The target is an OB domain-containing protein from Verrucomicrobiota, possibly just one domain of it.

Target sequence: MPNAARQDKVTAVSANTLTDIRNIRLKKAEALRAAGLNPYPSRSQRTHYVKPILEDFTKFDGQQVTVAGRLMSWRKQGALAFGHVQDQTGRIQLFLRRQLVQPTDAAVGNVGYNELNLLDLGDFIEATGKVVKTERGEISVLVEHLRLLTKAIRRG

Starting binder sequence: SEEELEKLANEIASILMFALIFSKDEQAKKDALKLIKTPGVTREKLIKFFKEEGDEEIVEMLSSLSDEEFKKLMKYLNKYNVEFMKDYYEFENQ

All structures and outcomes here are computed predictions, and none has been measured in the lab.

What happens when the binder takes on S14D, Y88V and Y89Q? Ser14, in its first helix, hydrogen-bonds to the backbone of target Ala79. In its fifth helix, Tyr88 rests on target Phe95 and Tyr89 on target Arg136.

Result: The modelled interaction gets much weaker, with no reliable binding pose. Losing both aromatic rings could be responsible, as could the new charge at 14. The starting design remains the current lead.

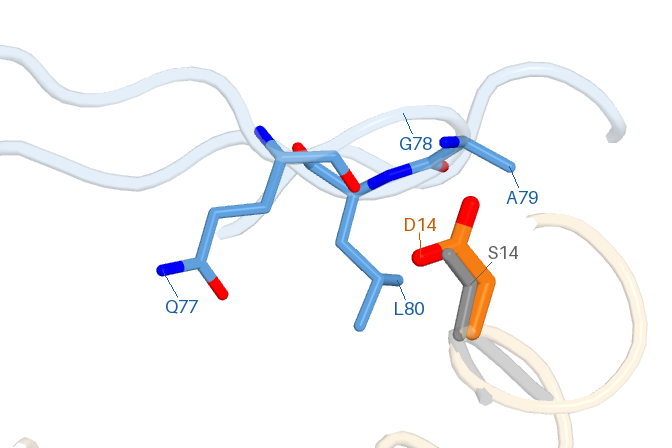
S14D laid onto the starting pose near target Gly78, Ala79 and Leu80, with the old side chain gray, the new one orange and target residues blue. In every panel, a dashed line is a polar contact in that particular model; the text goes by what most predictions agree on, which may be fewer bonds.

How about E11K, F18Y and Y88E? Binder Glu11 forms a salt bridge with target Arg98, Phe18 lies against target Leu80, Arg97 and Leu142, and Tyr88 meets target Phe95.

Result: This combination is predicted to be very harmful, and its placement is uncertain. Lysine may be repelled by Arg98, while the other mutations bring polar groups to greasy surfaces.

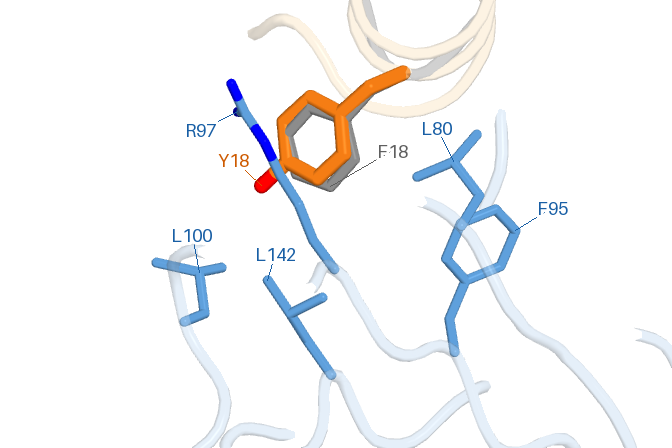
F18Y overlaid on the starting pose, with target Leu80, Phe95, Arg97 and Leu142.

What do D87F, Y88F and E92D do? Binder Asp87 pairs with target Arg75 and hydrogen-bonds to target Gln77. Tyr88 touches target Phe95, and Glu92 hydrogen-bonds to target Gln93 and Thr134.

Result: Predicted binding falls sharply, leaving no trustworthy pose. Phenylalanine cannot make Asp87's salt bridge, and the shorter aspartate may not reach Glu92's partners.

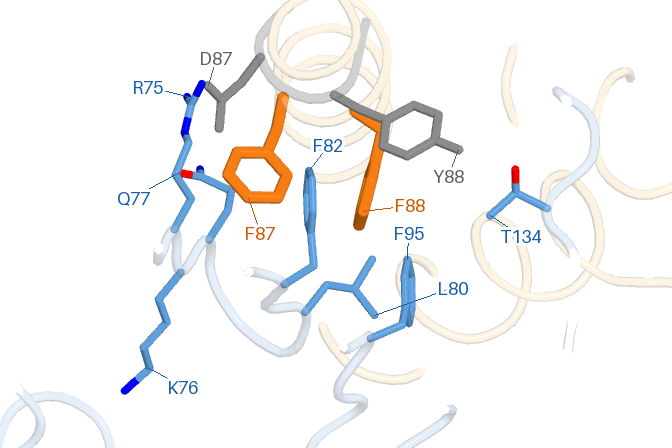
D87F and Y88F near target Arg75, Gln77, Phe82 and Phe95.

Where do F18L and Q94T take the design? Binder Phe18 covers target Leu80, Arg97 and Leu142, while Gln94, at the binder's tip, only grazes target Arg75.

Result: The modelled interaction gets weaker. Leu18 keeps Leu80 and Arg97 but loses Leu142, and Thr94 finds no steady partner. Leucine may be too small to span this patch.

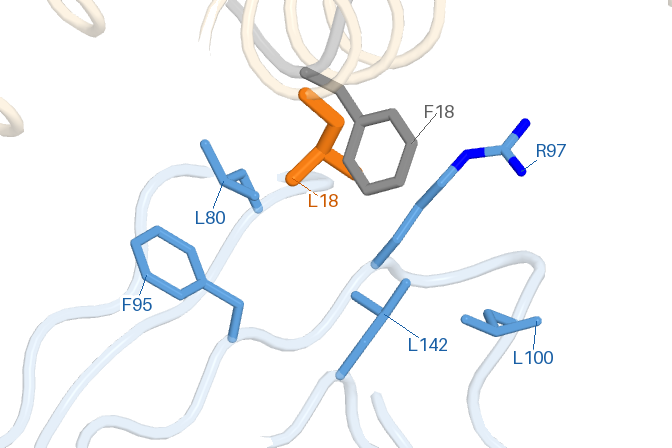
F18L beside target Leu80, Arg97 and Leu142.

What comes of N10D with Y88F? Binder Asn10 sits at the edge of target Gln77, Gly78 and Ala79, and Tyr88 leans on target Phe95.

Result: The pair is predicted to be harmless but no real help, so the current lead stays. Asp10 gains a hydrogen bond to the Ala79 backbone and a salt bridge with target Arg98, and Phe88 adds target Phe82. Binder Asp87 and Glu92 each lose a hydrogen bond, which may offset those gains.

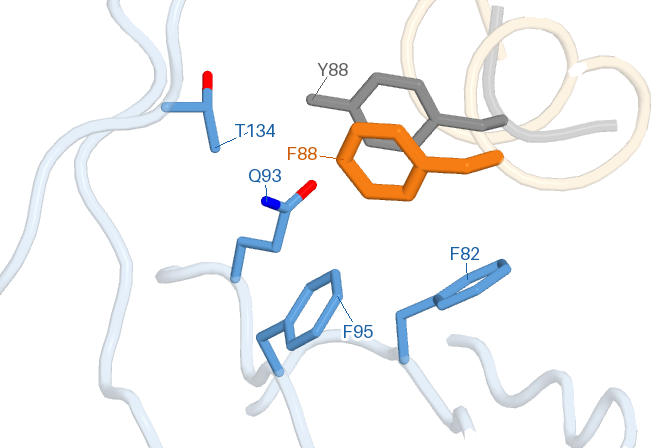
Y88F with target Phe82, Gln93 and Phe95.

How does the binder respond to E11K, M17F and F22H? Its Glu11 pairs with target Arg98, Met17 brushes target Leu80, and Phe22 sits against target Phe95, Val132 and Thr134.

Result: The modelled interaction is far weaker, and no dependable pose emerges. Charge reversal at 11 is again a suspect, although polar histidine on a largely nonpolar patch or extra bulk at 17 could also matter.

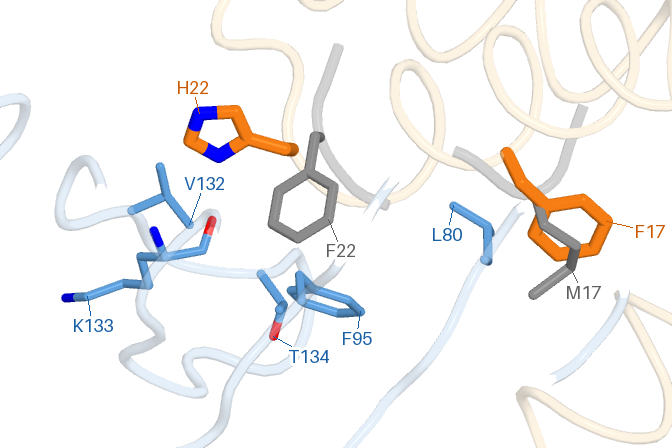
F22H and M17F near target Leu80, Phe95, Val132 and Thr134.

What about S14G and Y89F, which each remove a hydroxyl? Binder Ser14 bonds to the backbone of target Ala79, and Tyr89 lies along target Arg136.

Result: Together they are predicted to be harmful. The pose is too uncertain for contacts to explain why.

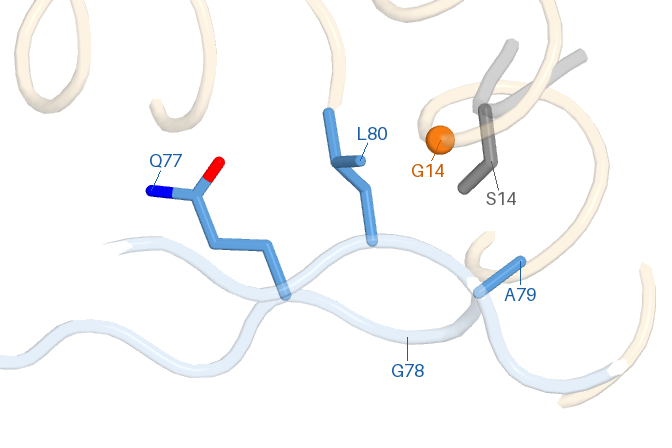
S14G beside target Gly78, Ala79 and Leu80.

And S14G with D87V? Binder Ser14 touches target Ala79 and Leu80, while Asp87 holds target Arg75 and Gln77.

Result: Modelled binding weakens. Gly14 makes only glancing contact with Leu80. Val87 nestles against Arg75, Gln77 and target Phe82, but that packing probably cannot replace a salt bridge and a hydrogen bond.

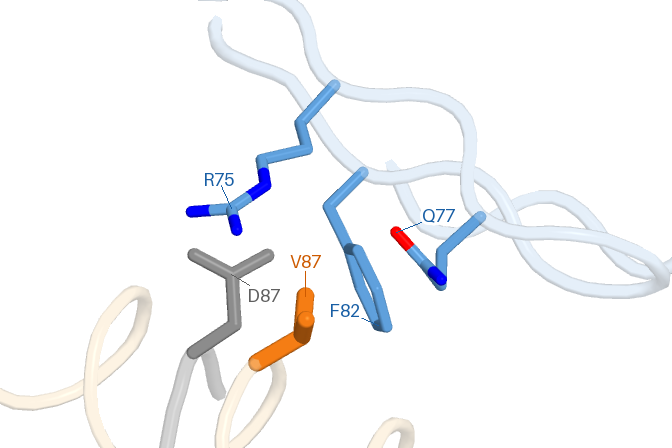
D87V among target Arg75, Gln77 and Phe82.

What follows from I15G and Y88F? Binder Ile15 only skims target Arg97, and Tyr88 contacts target Phe95.

Result: The modelled interaction gets stronger, and this design becomes the current lead, carrying both mutations forward. Phe88 touches target Phe82 as well as Phe95, and binder Met17 settles onto target Leu80. A plain ring plausibly suits these aromatic neighbours. However, Y88F brought no net gain alongside N10D, so Gly15 may contribute despite making almost no contact.

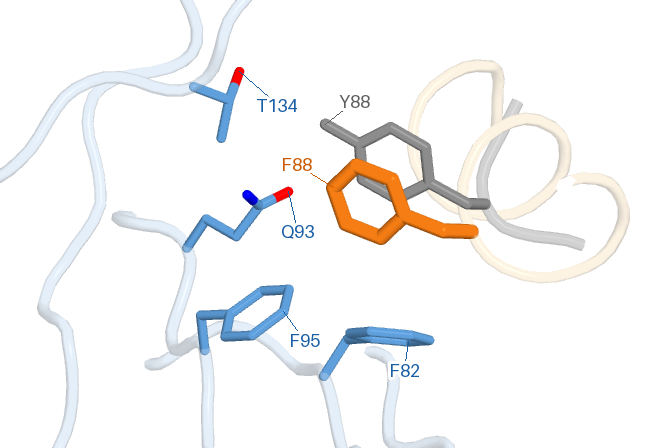
Y88F next to target Phe82, Phe95 and Thr134.

How does N10D fare alongside E83G? In the current lead, binder Asn10 touches target Gly78 and bonds to the backbone of target Ala79. Glu83 has only fleeting contact with target Gln77.

Result: The pair is predicted to be helpful, and both mutations enter the current lead. Asp10 keeps the backbone bond and adds a salt bridge with target Arg98, binder Ser14 bonds to target Arg97, and Gly83 has no steady contact. Acid near these arginines seems suitable, though the earlier neutral design with N10D suggests that context matters.

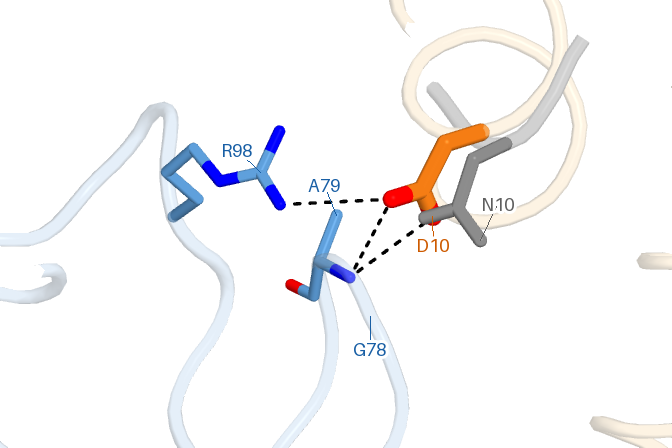
N10D with target Gly78, Ala79 and Arg98.

What is the effect of F18Q and K29R? Binder Phe18 now lies against target Arg97, Leu100 and Leu142. Lys29, in the second helix, hardly reaches target Glu135.

Result: Predicted binding gets weaker, even though Gln18 hydrogen-bonds to Arg97 and Arg29 forms a salt bridge with Glu135. Position 18 loses both leucines, and binder Glu92 loses its hydrogen bonds. The new polar links apparently do not cover those costs.

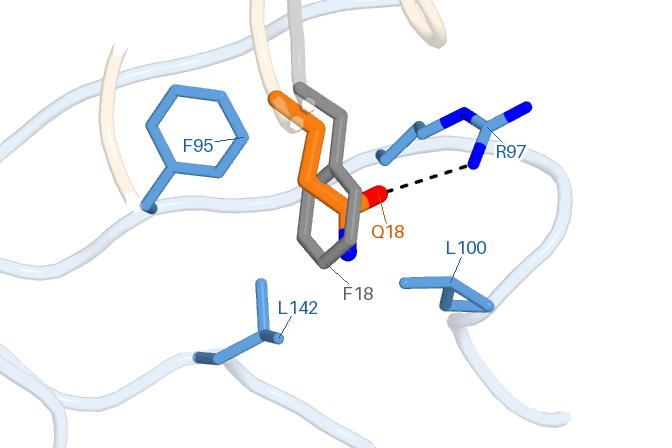
F18Q near target Phe95, Arg97, Leu100 and Leu142.

What do K7D, S14G and F84L bring? Binder Lys7 is on the fringe of target Arg98. Ser14 touches target Leu80 and bonds to target Arg97, while Phe84 rests on target Gln77 and Leu80.

Result: A stronger modelled interaction makes this the current lead, with all three mutations kept. Leu84 retains the old ring's partners, while Asp7 and Gly14 make little contact. Asp55, in a binder loop, gains a salt bridge with Arg97 as Asp10 loses its own with Arg98. Swapping a positive charge for a negative one near these arginines may help. S14G also appeared in two designs that fared worse, so glycine cannot be called a gain in itself.

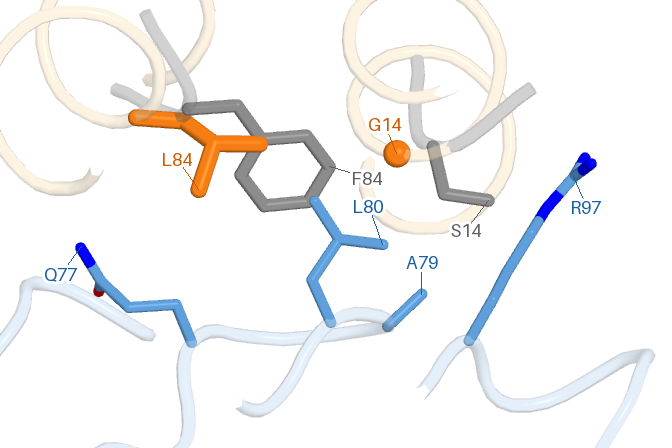
F84L and S14G near target Gln77, Ala79, Leu80 and Arg97.

What happens with F18E and N93Q? Binder Phe18 spans target Arg97, Leu100 and Leu142, and binder Asn93 just grazes target Arg136.

Result: These mutations are predicted to be very harmful. Glu18 makes a salt bridge with Arg97 but abandons the leucines, and binder Asp87 loses its bridge to target Arg75. The new glutamine at 93 stays peripheral. Position 18 seems to need hydrophobic coverage more than a matching charge.

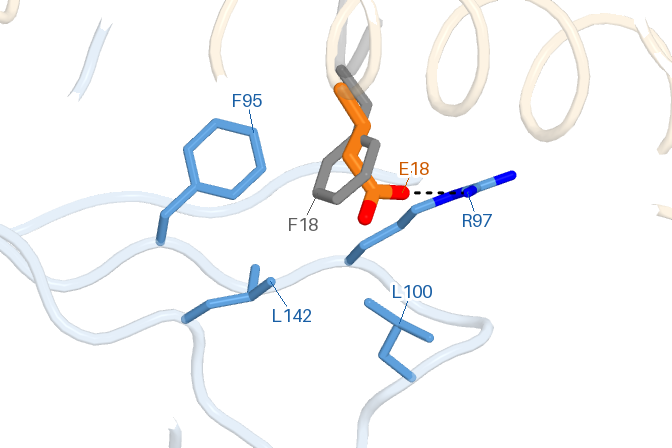
F18E facing target Arg97, Leu100 and Leu142.

How do F22V and Y89F play out? Binder Phe22 contacts target Phe95, Val132, Lys133 and Thr134. Tyr89 now hydrogen-bonds to target Glu135 and lies against target Arg136.

Result: The modelled interaction weakens greatly. Val22 reaches only Phe95 and Val132, and Phe89 keeps Arg136 but loses Glu135. Both the smaller side chain and the missing hydroxyl are plausible causes.

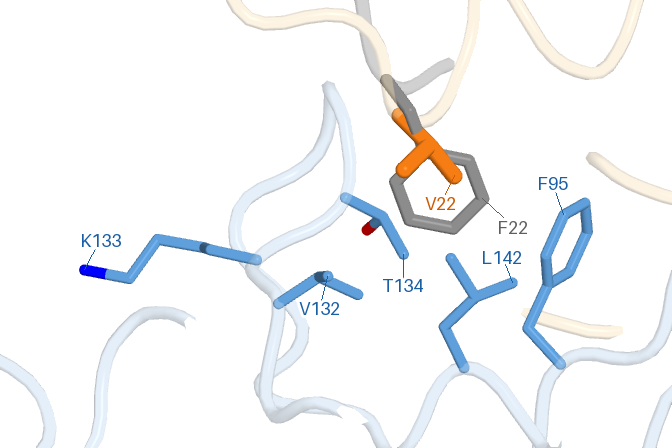
F22V with target Phe95, Val132, Lys133 and Thr134.

What if two neighbours trade side chains, through F91E and E92F? Binder Phe91 lies across target Ser73, Phe82, Gly83, His84 and Gln93. Glu92 hydrogen-bonds to target Gln93 and Thr134.

Result: The swap is predicted to do considerable harm. Glu91 pairs with target Arg75, while binder Asp87 loses that bridge. Phe92 finds packing on target Phe82 and Phe95 but makes no hydrogen bonds. The surface appears to prefer the ring and the acid in their original order.

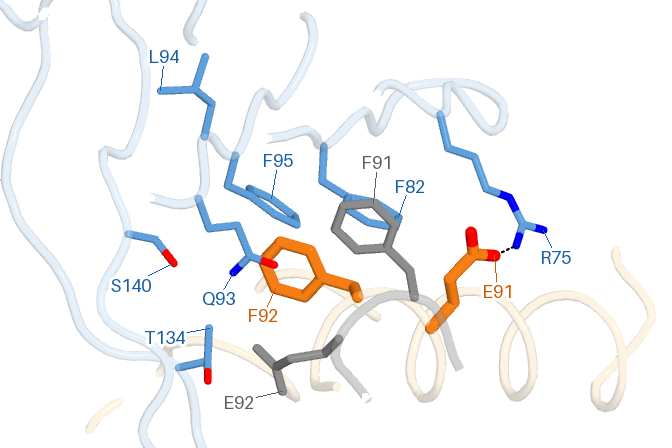
E92F and F91E among target Arg75, Phe82, Gln93, Phe95 and Thr134.

What about E6F with E92L? Binder Glu6 has no steady partner on the target, whereas Glu92 bonds to target Gln93 and Thr134.

Result: Computed binding is much weaker. Phe6 stays clear of the target, and Leu92 scarcely meets Gln93. Binder Asp87 also lets go of target Gln77, and Phe88 of target Phe95. Losing Glu92's hydrogen bonds is the likelier cause, perhaps by loosening this stretch of helix.

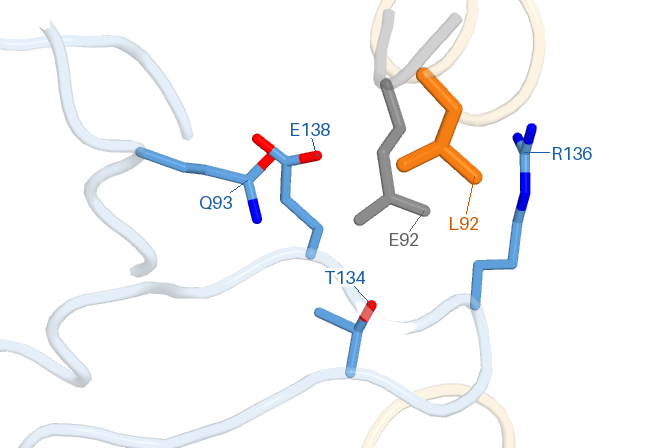
E92L near target Gln93, Thr134, Arg136 and Glu138.

How does the design handle L84P and E92A? Binder Leu84 touches target Gln77 and Leu80, and Glu92 links to target Gln93 and Thr134.

Result: A large drop in the modelled interaction follows. Pro84 makes only faint contact, and Ala92 bonds to Gln93 through its backbone but loses Thr134. Binder Asp87 loses its bonds to target Arg75 and Gln77. Proline may distort the helix, adding to the loss of the glutamate side chain.

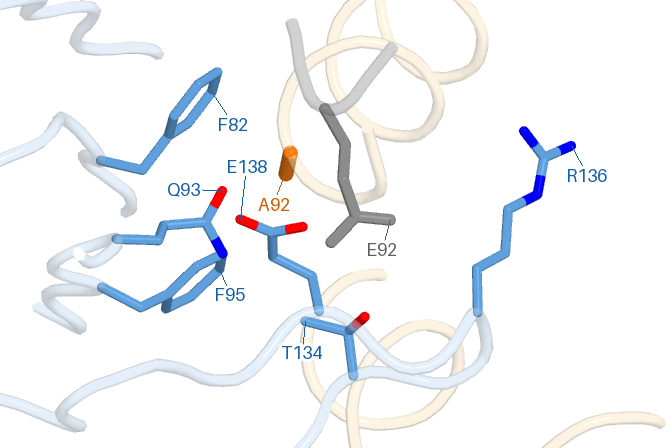
E92A beside target Phe82, Gln93 and Thr134.

What do E11Q and F88L do? Binder Glu11 forms a salt bridge with target Arg98, and Phe88 sits against target Phe82 and Phe95.

Result: The pair is predicted to be very harmful, with no convincing pose. Glutamine lacks the charge and leucine lacks the ring, and either loss could be responsible.

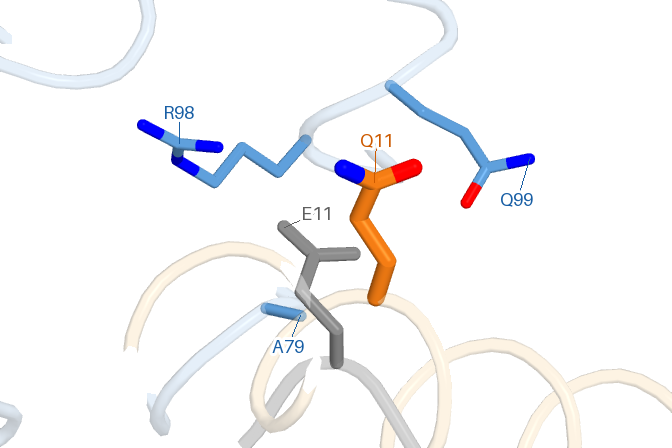
E11Q near target Ala79, Arg98 and Gln99.

The best design overall carries K7D, N10D, S14G, I15G, E83G, F84L and Y88F. Its modelled interaction is far stronger than the starting design's, and its interface is predicted with confidence.

Final binder sequence: SEEELEDLADEIAGGLMFALIFSKDEQAKKDALKLIKTPGVTREKLIKFFKEEGDEEIVEMLSSLSDEEFKKLMKYLNKYNVGLMKDFYEFENQ

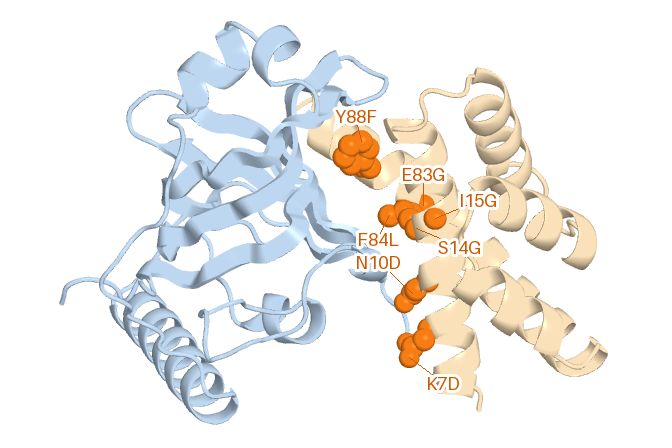
The whole final complex, with the target pale blue, the binder pale orange and side chains that differ from the start as orange spheres.

So what does this target want from a binder? Since mutations always came in groups, each preference is an inference. The predictions favor large hydrophobic rings on the target's strands: binder Phe18 against Leu142 and nearby Leu100, Phe22 against Phe95 and Val132, Phe88 against Phe82 and Phe95, and Phe91 across Phe82 and His84. Binder Ile21, never varied, adds packing and a backbone hydrogen bond to target Glu135. Leucine serves at 84.

Around these rings, the predictions favor acids facing the target's arginines, with binder Glu11 at Arg98, Asp55 at Arg97 and Asp87 at Arg75. They also favor keeping binder Glu92 for its hydrogen bonds to target Gln93 and Thr134, and Tyr89 for its bond to target Glu135.

The predictions argue against shrinking the rings or making them polar, even in exchange for a salt bridge. They likewise disfavor removing the charge at binder positions 11 or 87, replacing Glu92, or putting proline at 84. Lightly engaged binder positions such as 7, 15 and 83 appear to leave more room for change.